Student: The target is an endonuclease/exonuclease/phosphatase family protein from Candidatus Saccharibacteria. Its sequence is: MKILQLNVWMGKVEGELKRFLENNNFDVICMQEVMSSENCQVHLARLCFDAEAIKQATGMPYAYFSPNWSSDIANGSFELGNMILSRIPFRSTMNTFVNGEYTEHTILEKMCSNNLNVQVVELENGVVIANHHGFWRSQPLGDEDTVKAFKHLAEIIQPYQDKPFVLCGDLNVRHEAPAMRELDFLRDLTYENGVKNTLSGLKFNGEVPCDHIMPNDKLEAKNFMVHDGYASDHLGISAEIEIK

The starting minibinder has 73 residues: MSKEEIKEEIKEVEEEYKDALKRLLENTPNLSDKGVKEQRRKIKEKYEELKAKENPTEEDVENTKADIFYILF

This is the structural model for those sequences.
Amino acid sequence: MKILQLNVWMGKVEGELKRFLENNNFDVICMQEVMSSENCQVHLARLCFDAEAIKQATGMPYAYFSPNWSSDIANGSFELGNMILSRIPFRSTMNTFVNGEYTEHTILEKMCSNNLNVQVVELENGVVIANHHGFWRSQPLGDEDTVKAFKHLAEIIQPYQDKPFVLCGDLNVRHEAPAMRELDFLRDLTYENGVKNTLSGLKFNGEVPCDHIMPNDKLEAKNFMVHDGYASDHLGISAEIEIK
Amino acid sequence: MSKEEIKEEIKEVEEEYKDALKRLLENTPNLSDKGVKEQRRKIKEKYEELKAKENPTEEDVENTKADIFYILF
Repeated sequence: MKILQLNVWMGKVEGELKRFLENNNFDVICMQEVMSSENCQVHLARLCFDAEAIKQATGMPYAYFSPNWSSDIANGSFELGNMILSRIPFRSTMNTFVNGEYTEHTILEKMCSNNLNVQVVELENGVVIANHHGFWRSQPLGDEDTVKAFKHLAEIIQPYQDKPFVLCGDLNVRHEAPAMRELDFLRDLTYENGVKNTLSGLKFNGEVPCDHIMPNDKLEAKNFMVHDGYASDHLGISAEIEIK
Repeated sequence: MSKEEIKEEIKEVEEEYKDALKRLLENTPNLSDKGVKEQRRKIKEKYEELKAKENPTEEDVENTKADIFYILF
């Protein structure tokens, strides 16, 4: 089963993102920063490459979108959140908050808010997938609040560790961050493969390996890949995962 | 709304995006110079398009705010 991790940056690089998704075959995709107005009273349809367009570009029949916040702008509204796409049906889906709660934001006052959820799905093949957009600080080692958020994340996903399990996400930290020790029951394929950077350079300077694929000991992983290009301000990362 | 109210909203759009850019730059030291220049250019372009409208509506103002938010985030 081939899994992709990709923060899609609200679909801002629509042509490159669409091309990337159309030209590559994955079985599961975990995404952060996905836009949608499907569940809003006033649809902001003129904004870019949204959750439905992304799903269509992948050709994947199953999608689970979970927003963390919404905004009302220009006589319309949209939600931003996490999305799991799959070729394999979902047996179950769950979404819960790791930090804060679902909230509304204005452009000026709440752009860097840490109201963050985790999605957990069980696929019909028995594999459990978690998708998380991690607690953000302007530097990739985080702080004490980052550790608190990751402790709560660990508490949420720990009950699934008797099953084949993988966490994907833009976790906003490098492997060496103190917060990552809360996830030491998982492998970190980004770290294991010596990845120095998962940012494309379109938004941020520097080399930060902030995107992770983290299987437990019930999965084998091979063929880890960083996808170079400009589909987003992040690079996609992928691996082939199989039940041991 | 009145033409005068809409013109005041247009001025407020400029003040808001300039303040948002200032806060973004102050709080995010690792932004790329290329990325910041592109954001500024795109935002200014959207604002100037709004200013250039002969008969701007409240919908025109709100659409411009949405475009600017999208560029900033």

What is the site like?

Tutor: It is mostly loops, including target residues 9 to 12, 107 to 112 and 201 to 205, with some strand and helix residues. Every structure and change in binding here is computed, not measured.

Student: The start is our first working design. Does swapping binder serine 32 to threonine and glutamate 62 to aspartate enhance affinity?

Tutor: Yes, predicted affinity is enhanced, and both swaps carry forward. Binder Thr32 keeps serine's backbone hydrogen bond with target Lys203 and adds contact with target Phe204 and Asn205, plausibly through its extra methyl group. The shorter binder Asp62 loses a hydrogen bond to target Ala74. Neither swap can be credited alone.

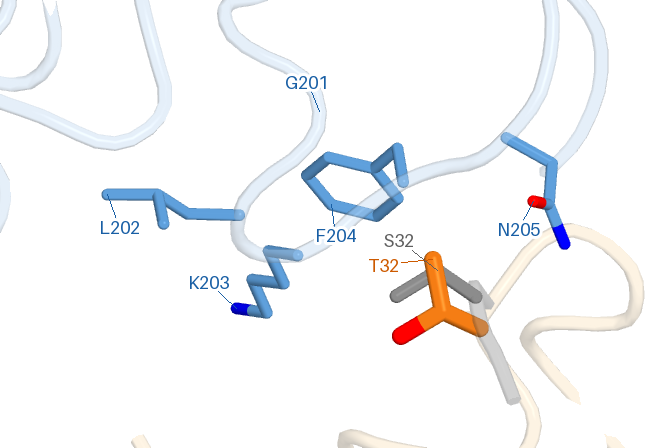
Serine 32 to threonine is shown with the old side chain gray, the new one orange, and target residues including Lys203, Phe204 and Asn205 blue. Dashes in these pictures mark polar contacts in a single prediction; the text follows the consensus of the predictions, so the two can differ.

Student: Would dropping glycine 35 to threonine from the panel mean missing a better binder?

Tutor: Yes, keep it in the working design; predicted binding is far better. Glycine has no lasting target contact, whereas threonine, on the binder's second helix, hydrogen-bonds to the backbone of target Leu202 and Lys203. A small polar side chain seems to help secure that loop.

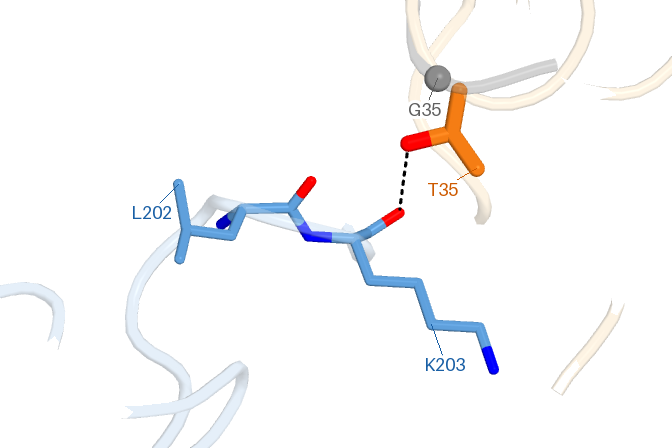
Glycine 35 to threonine appears beside target Leu202 and Lys203.

Student: Would phenylalanine 69 to isoleucine outcompete the working design?

Tutor: No, it is predicted to lose. On the binder's third helix, phenylalanine nestles among target Met10, Trp69, Phe78, Ile107 and Met111. Of those, isoleucine reaches only Phe78 and Ile107, probably underfilling a hydrophobic pocket.

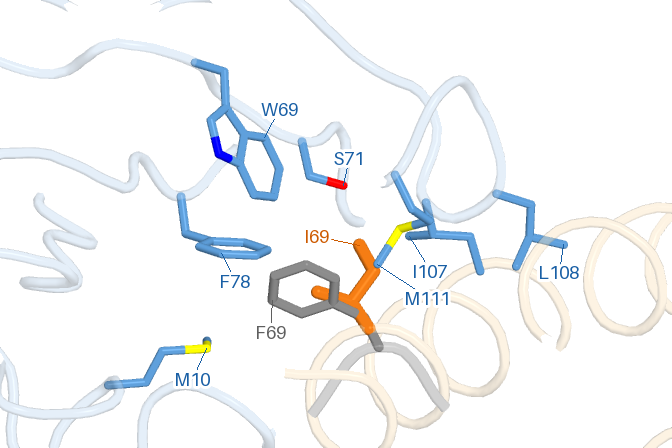
Phenylalanine 69 to isoleucine appears with target Trp69, Phe78 and Ile107.

Student: Could you check whether glutamate 26 to glutamine with phenylalanine 69 to tyrosine makes a stronger partner?

Tutor: The prediction is a far weaker one. Binder Tyr69 trades the pocket contacts for target Ile73, perhaps because its hydroxyl is costly to bury. Binder Gln26 loses a faint contact with target Ser138 and may share the blame.

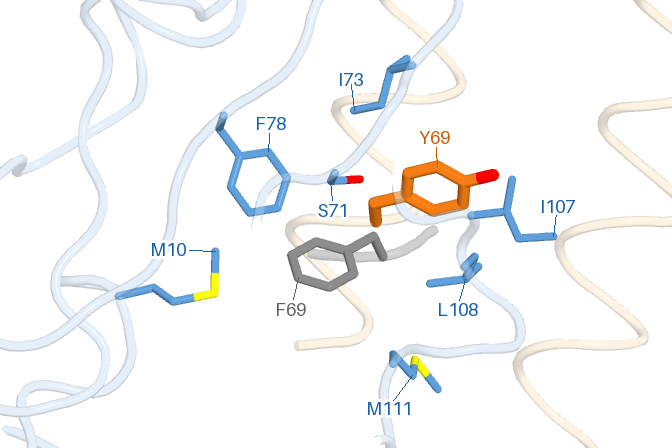
Phenylalanine 69 to tyrosine appears with target Ile73, Phe78 and Ile107.

Student: After threonine 28 to tyrosine and threonine 32 to tyrosine, does the design bind more or less avidly?

Tutor: Far less avidly, by prediction. Binder residue 28 shifts from target Phe204 to Trp136 and Ser138, while binder Tyr32 has no stable contact. Neighbouring hydrogen bonds to target Asn205 also vanish, suggesting that the added bulk displaces the binder's loop.

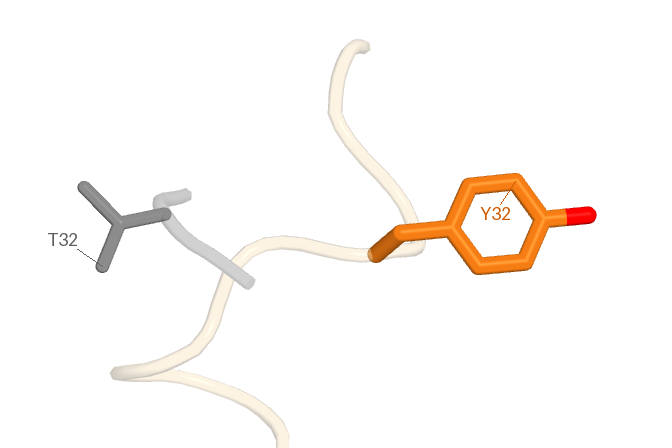
Threonine 32 to tyrosine is shown with the old binder overlaid on the new pose.

Student: Does aspartate 67 to asparagine with phenylalanine 73 to valine enhance affinity?

Tutor: No, computed affinity is greatly diminished. Binder Asn67 loses aspartate's hydrogen bond to target His43. At the binder's tip, valine still meets target Met10 but misses target Glu33, Leu80 and Met111, which the larger ring reaches. Either loss could matter.

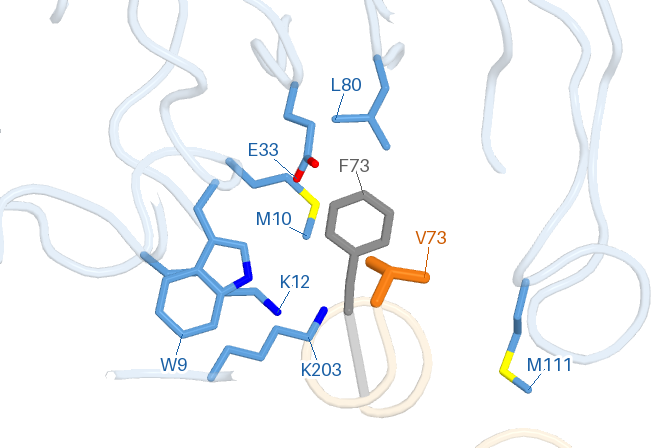
Phenylalanine 73 to valine appears with target Met10, Glu33 and Leu80.

Student: If I drop threonine 32 to phenylalanine, do I miss a better binder?

Tutor: No, drop it; predicted binding declines sharply. Phenylalanine touches target Phe204 but loses the backbone hydrogen bond with target Lys203 and contact with Asn205. This lone swap suggests that a ring here keeps the backbones from pairing.

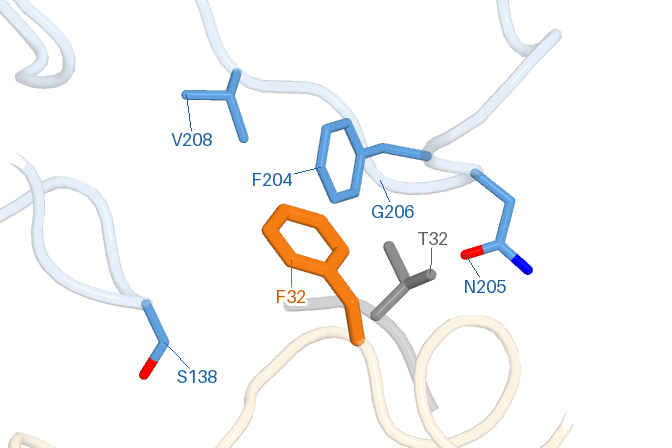
Threonine 32 to phenylalanine appears near target Phe204 and Asn205, with the old binder overlaid on the new pose.

Student: Would phenylalanine 73 to tyrosine outcompete the working design?

Tutor: Plausibly not; they are modelled as evenly matched, so phenylalanine stays. Both residues hydrogen-bond through their backbone to target Trp9 and Lys203 and rest against target Met10, Glu33, Leu80 and Met111. The hydroxyl seems tolerated without adding anything.

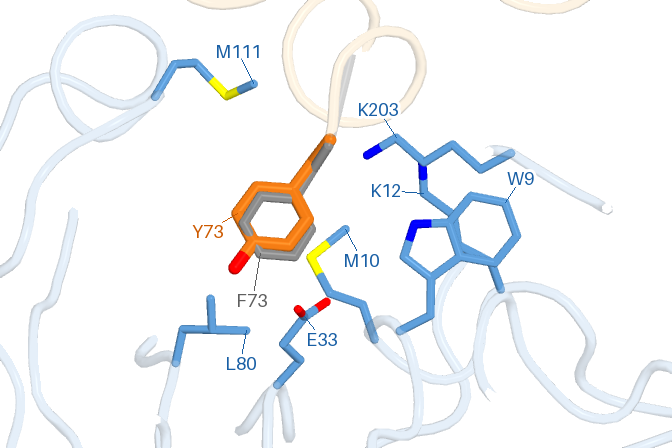
Phenylalanine 73 to tyrosine appears with target Trp9, Met10 and Leu80.

Student: Could you check whether arginine 23 to glutamate with leucine 24 to valine gives a stronger partner?

Tutor: Yes, a stronger one is predicted, and both swaps join the working design. On the binder's first helix, Arg23 hydrogen-bonds to the backbone of target Leu108. Glutamate instead bonds to the backbone of target Met111 and Cys112, whose amide groups would suit a carboxylate. Binder Val24 also gains contact with target Met111, so either swap may contribute.

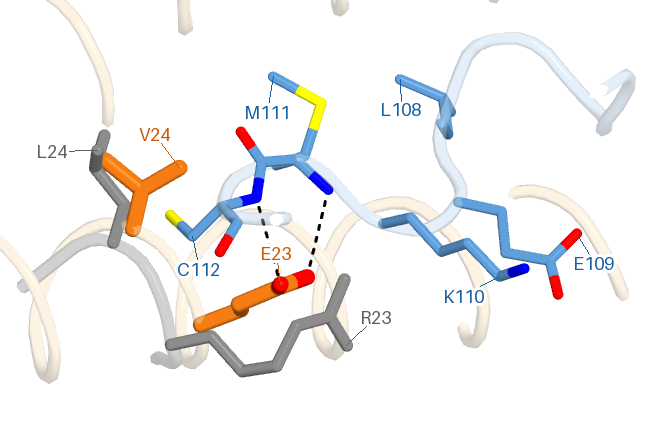
Arginine 23 to glutamate and leucine 24 to valine appear beside target Lys110, Met111 and Cys112.

Student: After alanine 20 to isoleucine, is binding more or less avid?

Tutor: Much less avid in the model. Alanine only grazes target Leu108 and Met111. Isoleucine presses against both, but binder Glu23 loses its hydrogen bonds. The extra bulk may push the first helix out of position.

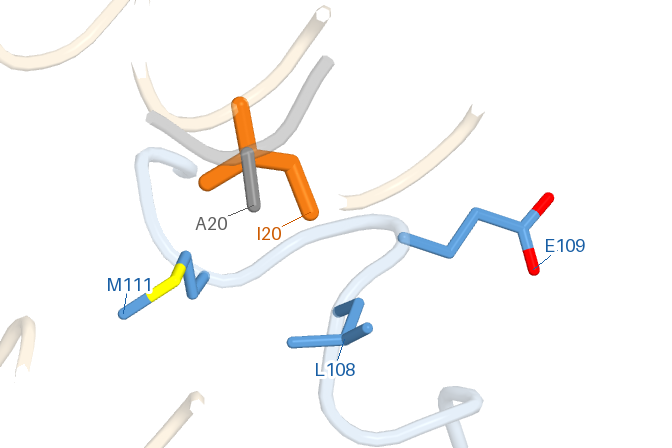
Alanine 20 to isoleucine appears beside target Leu108 and Met111.

Student: Does glutamate 23 to tyrosine with tyrosine 70 to glutamine show enhanced affinity?

Tutor: No, predicted affinity is much diminished. Binder Tyr23 keeps the hydrogen bond to target Met111 but not to Cys112. Binder Gln70 retains its backbone bond to target Lys12, yet lacks the ring's packing against that residue and target Cys48. Both swaps may loosen the fit.

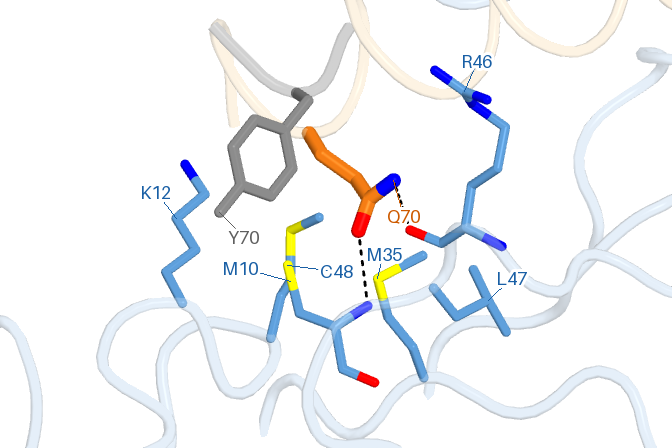
Tyrosine 70 to glutamine appears with target Lys12, Leu47 and Cys48.

Student: Would leaving out tyrosine 17 to arginine mean missing a better binder?

Tutor: No, it is expected to bind about the same, so tyrosine stays. Either side chain merely brushes target Leu108, suggesting that this first-helix position contributes little.

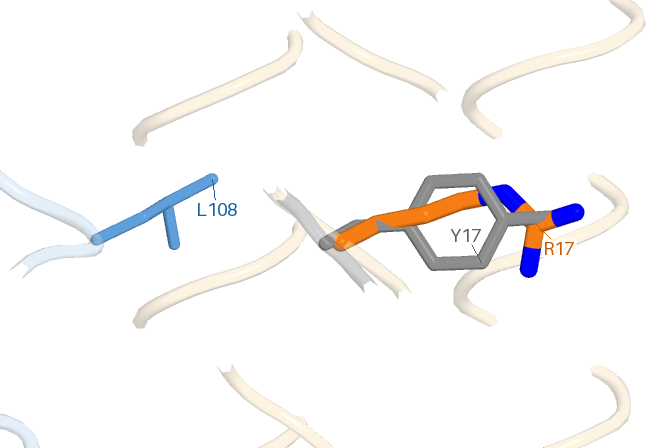
Tyrosine 17 to arginine appears near target Leu108.

Student: Would proline 29 to isoleucine with tyrosine 70 to phenylalanine outcompete the working design?

Tutor: No, it is predicted to lose heavily. Binder Phe70 keeps tyrosine's contacts and adds target Met10, while binder Ile29 eases away from target Ser138. The contacts hardly explain so large a drop, though losing proline's rigidity might unsettle the binder's loop.

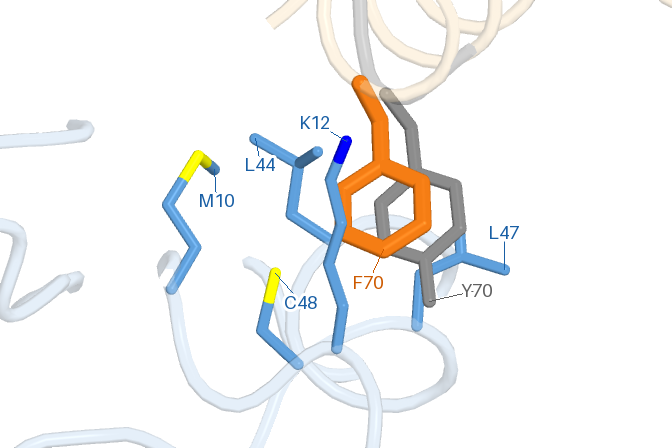
Tyrosine 70 to phenylalanine appears with target Met10, Lys12 and Leu47.

Student: Could you check whether threonine 35 to aspartate makes a stronger partner?

Tutor: It makes a far weaker one in the model. Aspartate touches target Lys203 but loses threonine's hydrogen bond to its backbone, perhaps because a carboxylate cannot donate one as a hydroxyl can. Farther away, binder Glu23 loses its hydrogen bonds too.

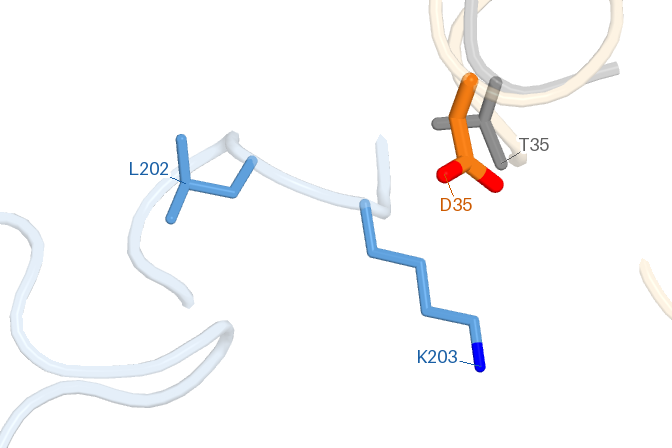
Threonine 35 to aspartate appears beside target Leu202 and Lys203.

Student: After asparagine 27 to tyrosine and phenylalanine 69 to isoleucine, does the design bind more or less avidly?

Tutor: Far less avidly, the prediction says. Binder Tyr27 keeps asparagine's contacts with target Cys112 and Trp136, but binder Ile69 loses target Met10 and Met111, and binder Glu23's hydrogen bonds disappear. Isoleucine already fares worse alone, so it probably explains part of this.

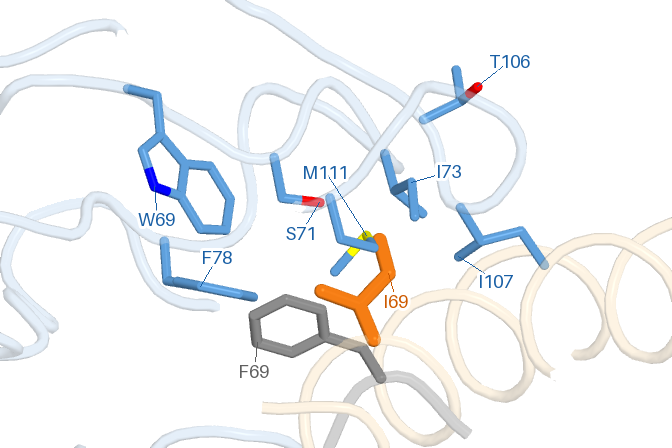
Phenylalanine 69 to isoleucine appears with target Trp69, Phe78 and Met111.

Student: Does asparagine 30 to phenylalanine with alanine 66 to tryptophan enhance affinity?

Tutor: No, modelled affinity falls steeply. Binder Phe30 gains target Pro140 and Val208 but loses backbone pairing with target Asn205. Binder Trp66 leans on target Met35, Leu44 and Phe78, where alanine makes only glancing contacts. The added hydrophobic contact apparently cannot repay the lost hydrogen bonding.

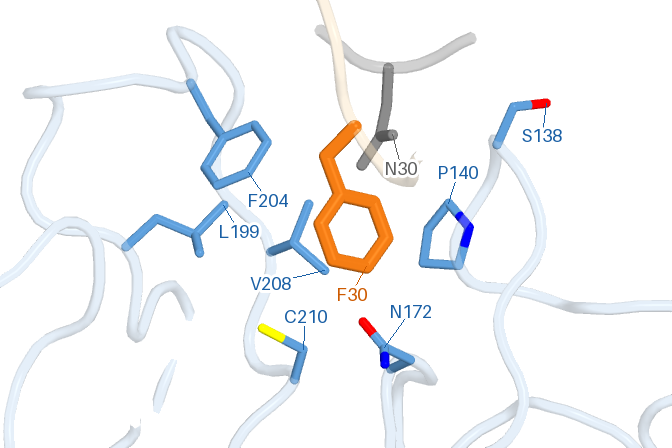
Asparagine 30 to phenylalanine appears near target Pro140, Phe204 and Val208, with the old binder overlaid on the new pose.

Student: If I drop alanine 20 to lysine with glutamate 23 to aspartate, do I miss a better binder?

Tutor: No, drop it; predicted binding declines greatly. Binder Lys20 gains a hydrogen bond to the backbone of target Leu108, but binder Asp23 loses glutamate's hold on the target. Aspartate may be too short, or lysine may crowd the helix away.

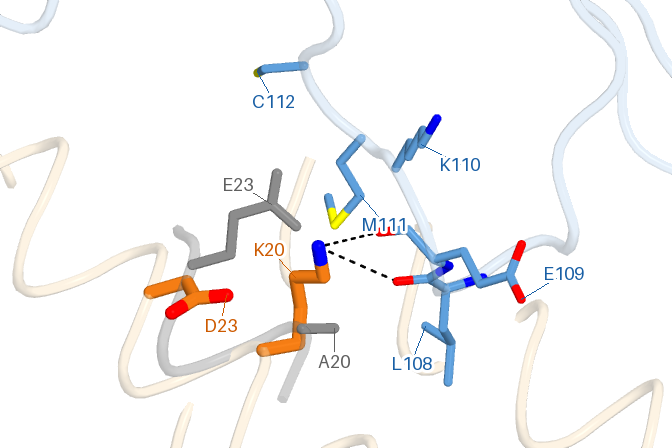
Alanine 20 to lysine and glutamate 23 to aspartate appear with target Leu108, Met111 and Cys112.

Student: Would threonine 32 to glutamate outcompete the working design?

Tutor: No, it is expected to lose. Glutamate leaves target Phe204 and only skims Asn205, and binder residues 32 and 35 both lose their hydrogen bonds to target Lys203. A long, charged side chain seems ill suited to this close approach.

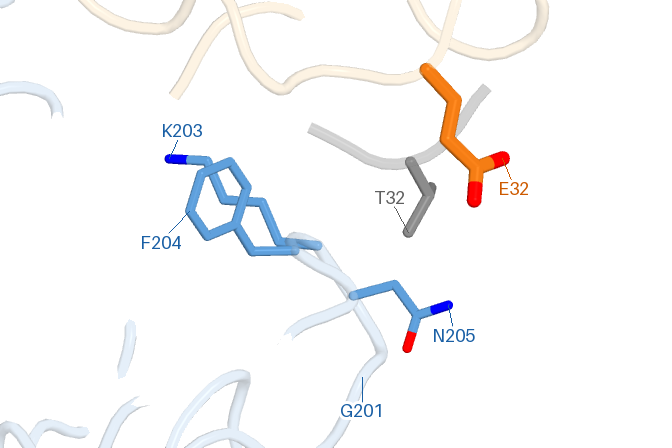
Threonine 32 to glutamate appears with target Lys203, Phe204 and Asn205.

Student: Which design is best overall?

Tutor: The one combining arginine 23 to glutamate, leucine 24 to valine, serine 32 to threonine, glycine 35 to threonine and glutamate 62 to aspartate. It is predicted to bind far better than the start, with a confidently modelled interface. Its sequence is: MSKEEIKEEIKEVEEEYKDALKEVLENTPNLTDKTVKEQRRKIKEKYEELKAKENPTEEDVDNTKADIFYILF

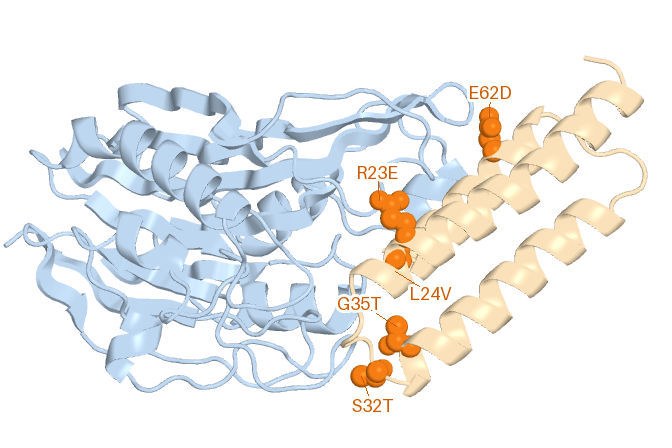
The whole complex shows the target pale blue, the binder pale orange, and side chains that differ from the start as orange spheres.

Student: So what does this target want from a binder?

Tutor: The predictions favor hydrogen bonds to the backbone of its loops. Binder residues 30 to 32 pair with target residues 203 to 205, and compact threonine suits binder positions 32 and 35, the latter giving the clearest gain from a single swap. Against target Met111 and Cys112, they favor binder Glu23 with Val24, whose benefit is seen only jointly, and a small residue at binder position 20.

They also favor aromatic rings near the binder's end: phenylalanine at 69 for the hydrophobic pocket, and phenylalanine or tyrosine at 73. Binder Pro29, Asn30, Asp67 and Tyr70 look worth retaining, though that evidence comes only from paired swaps.

On the binder, the predictions argue against bulk at 20, rings or glutamate at 32, aspartate at 35, and isoleucine or probably tyrosine at 69. Extra contact tends not to pay when it costs hydrogen bonds to the target's loops.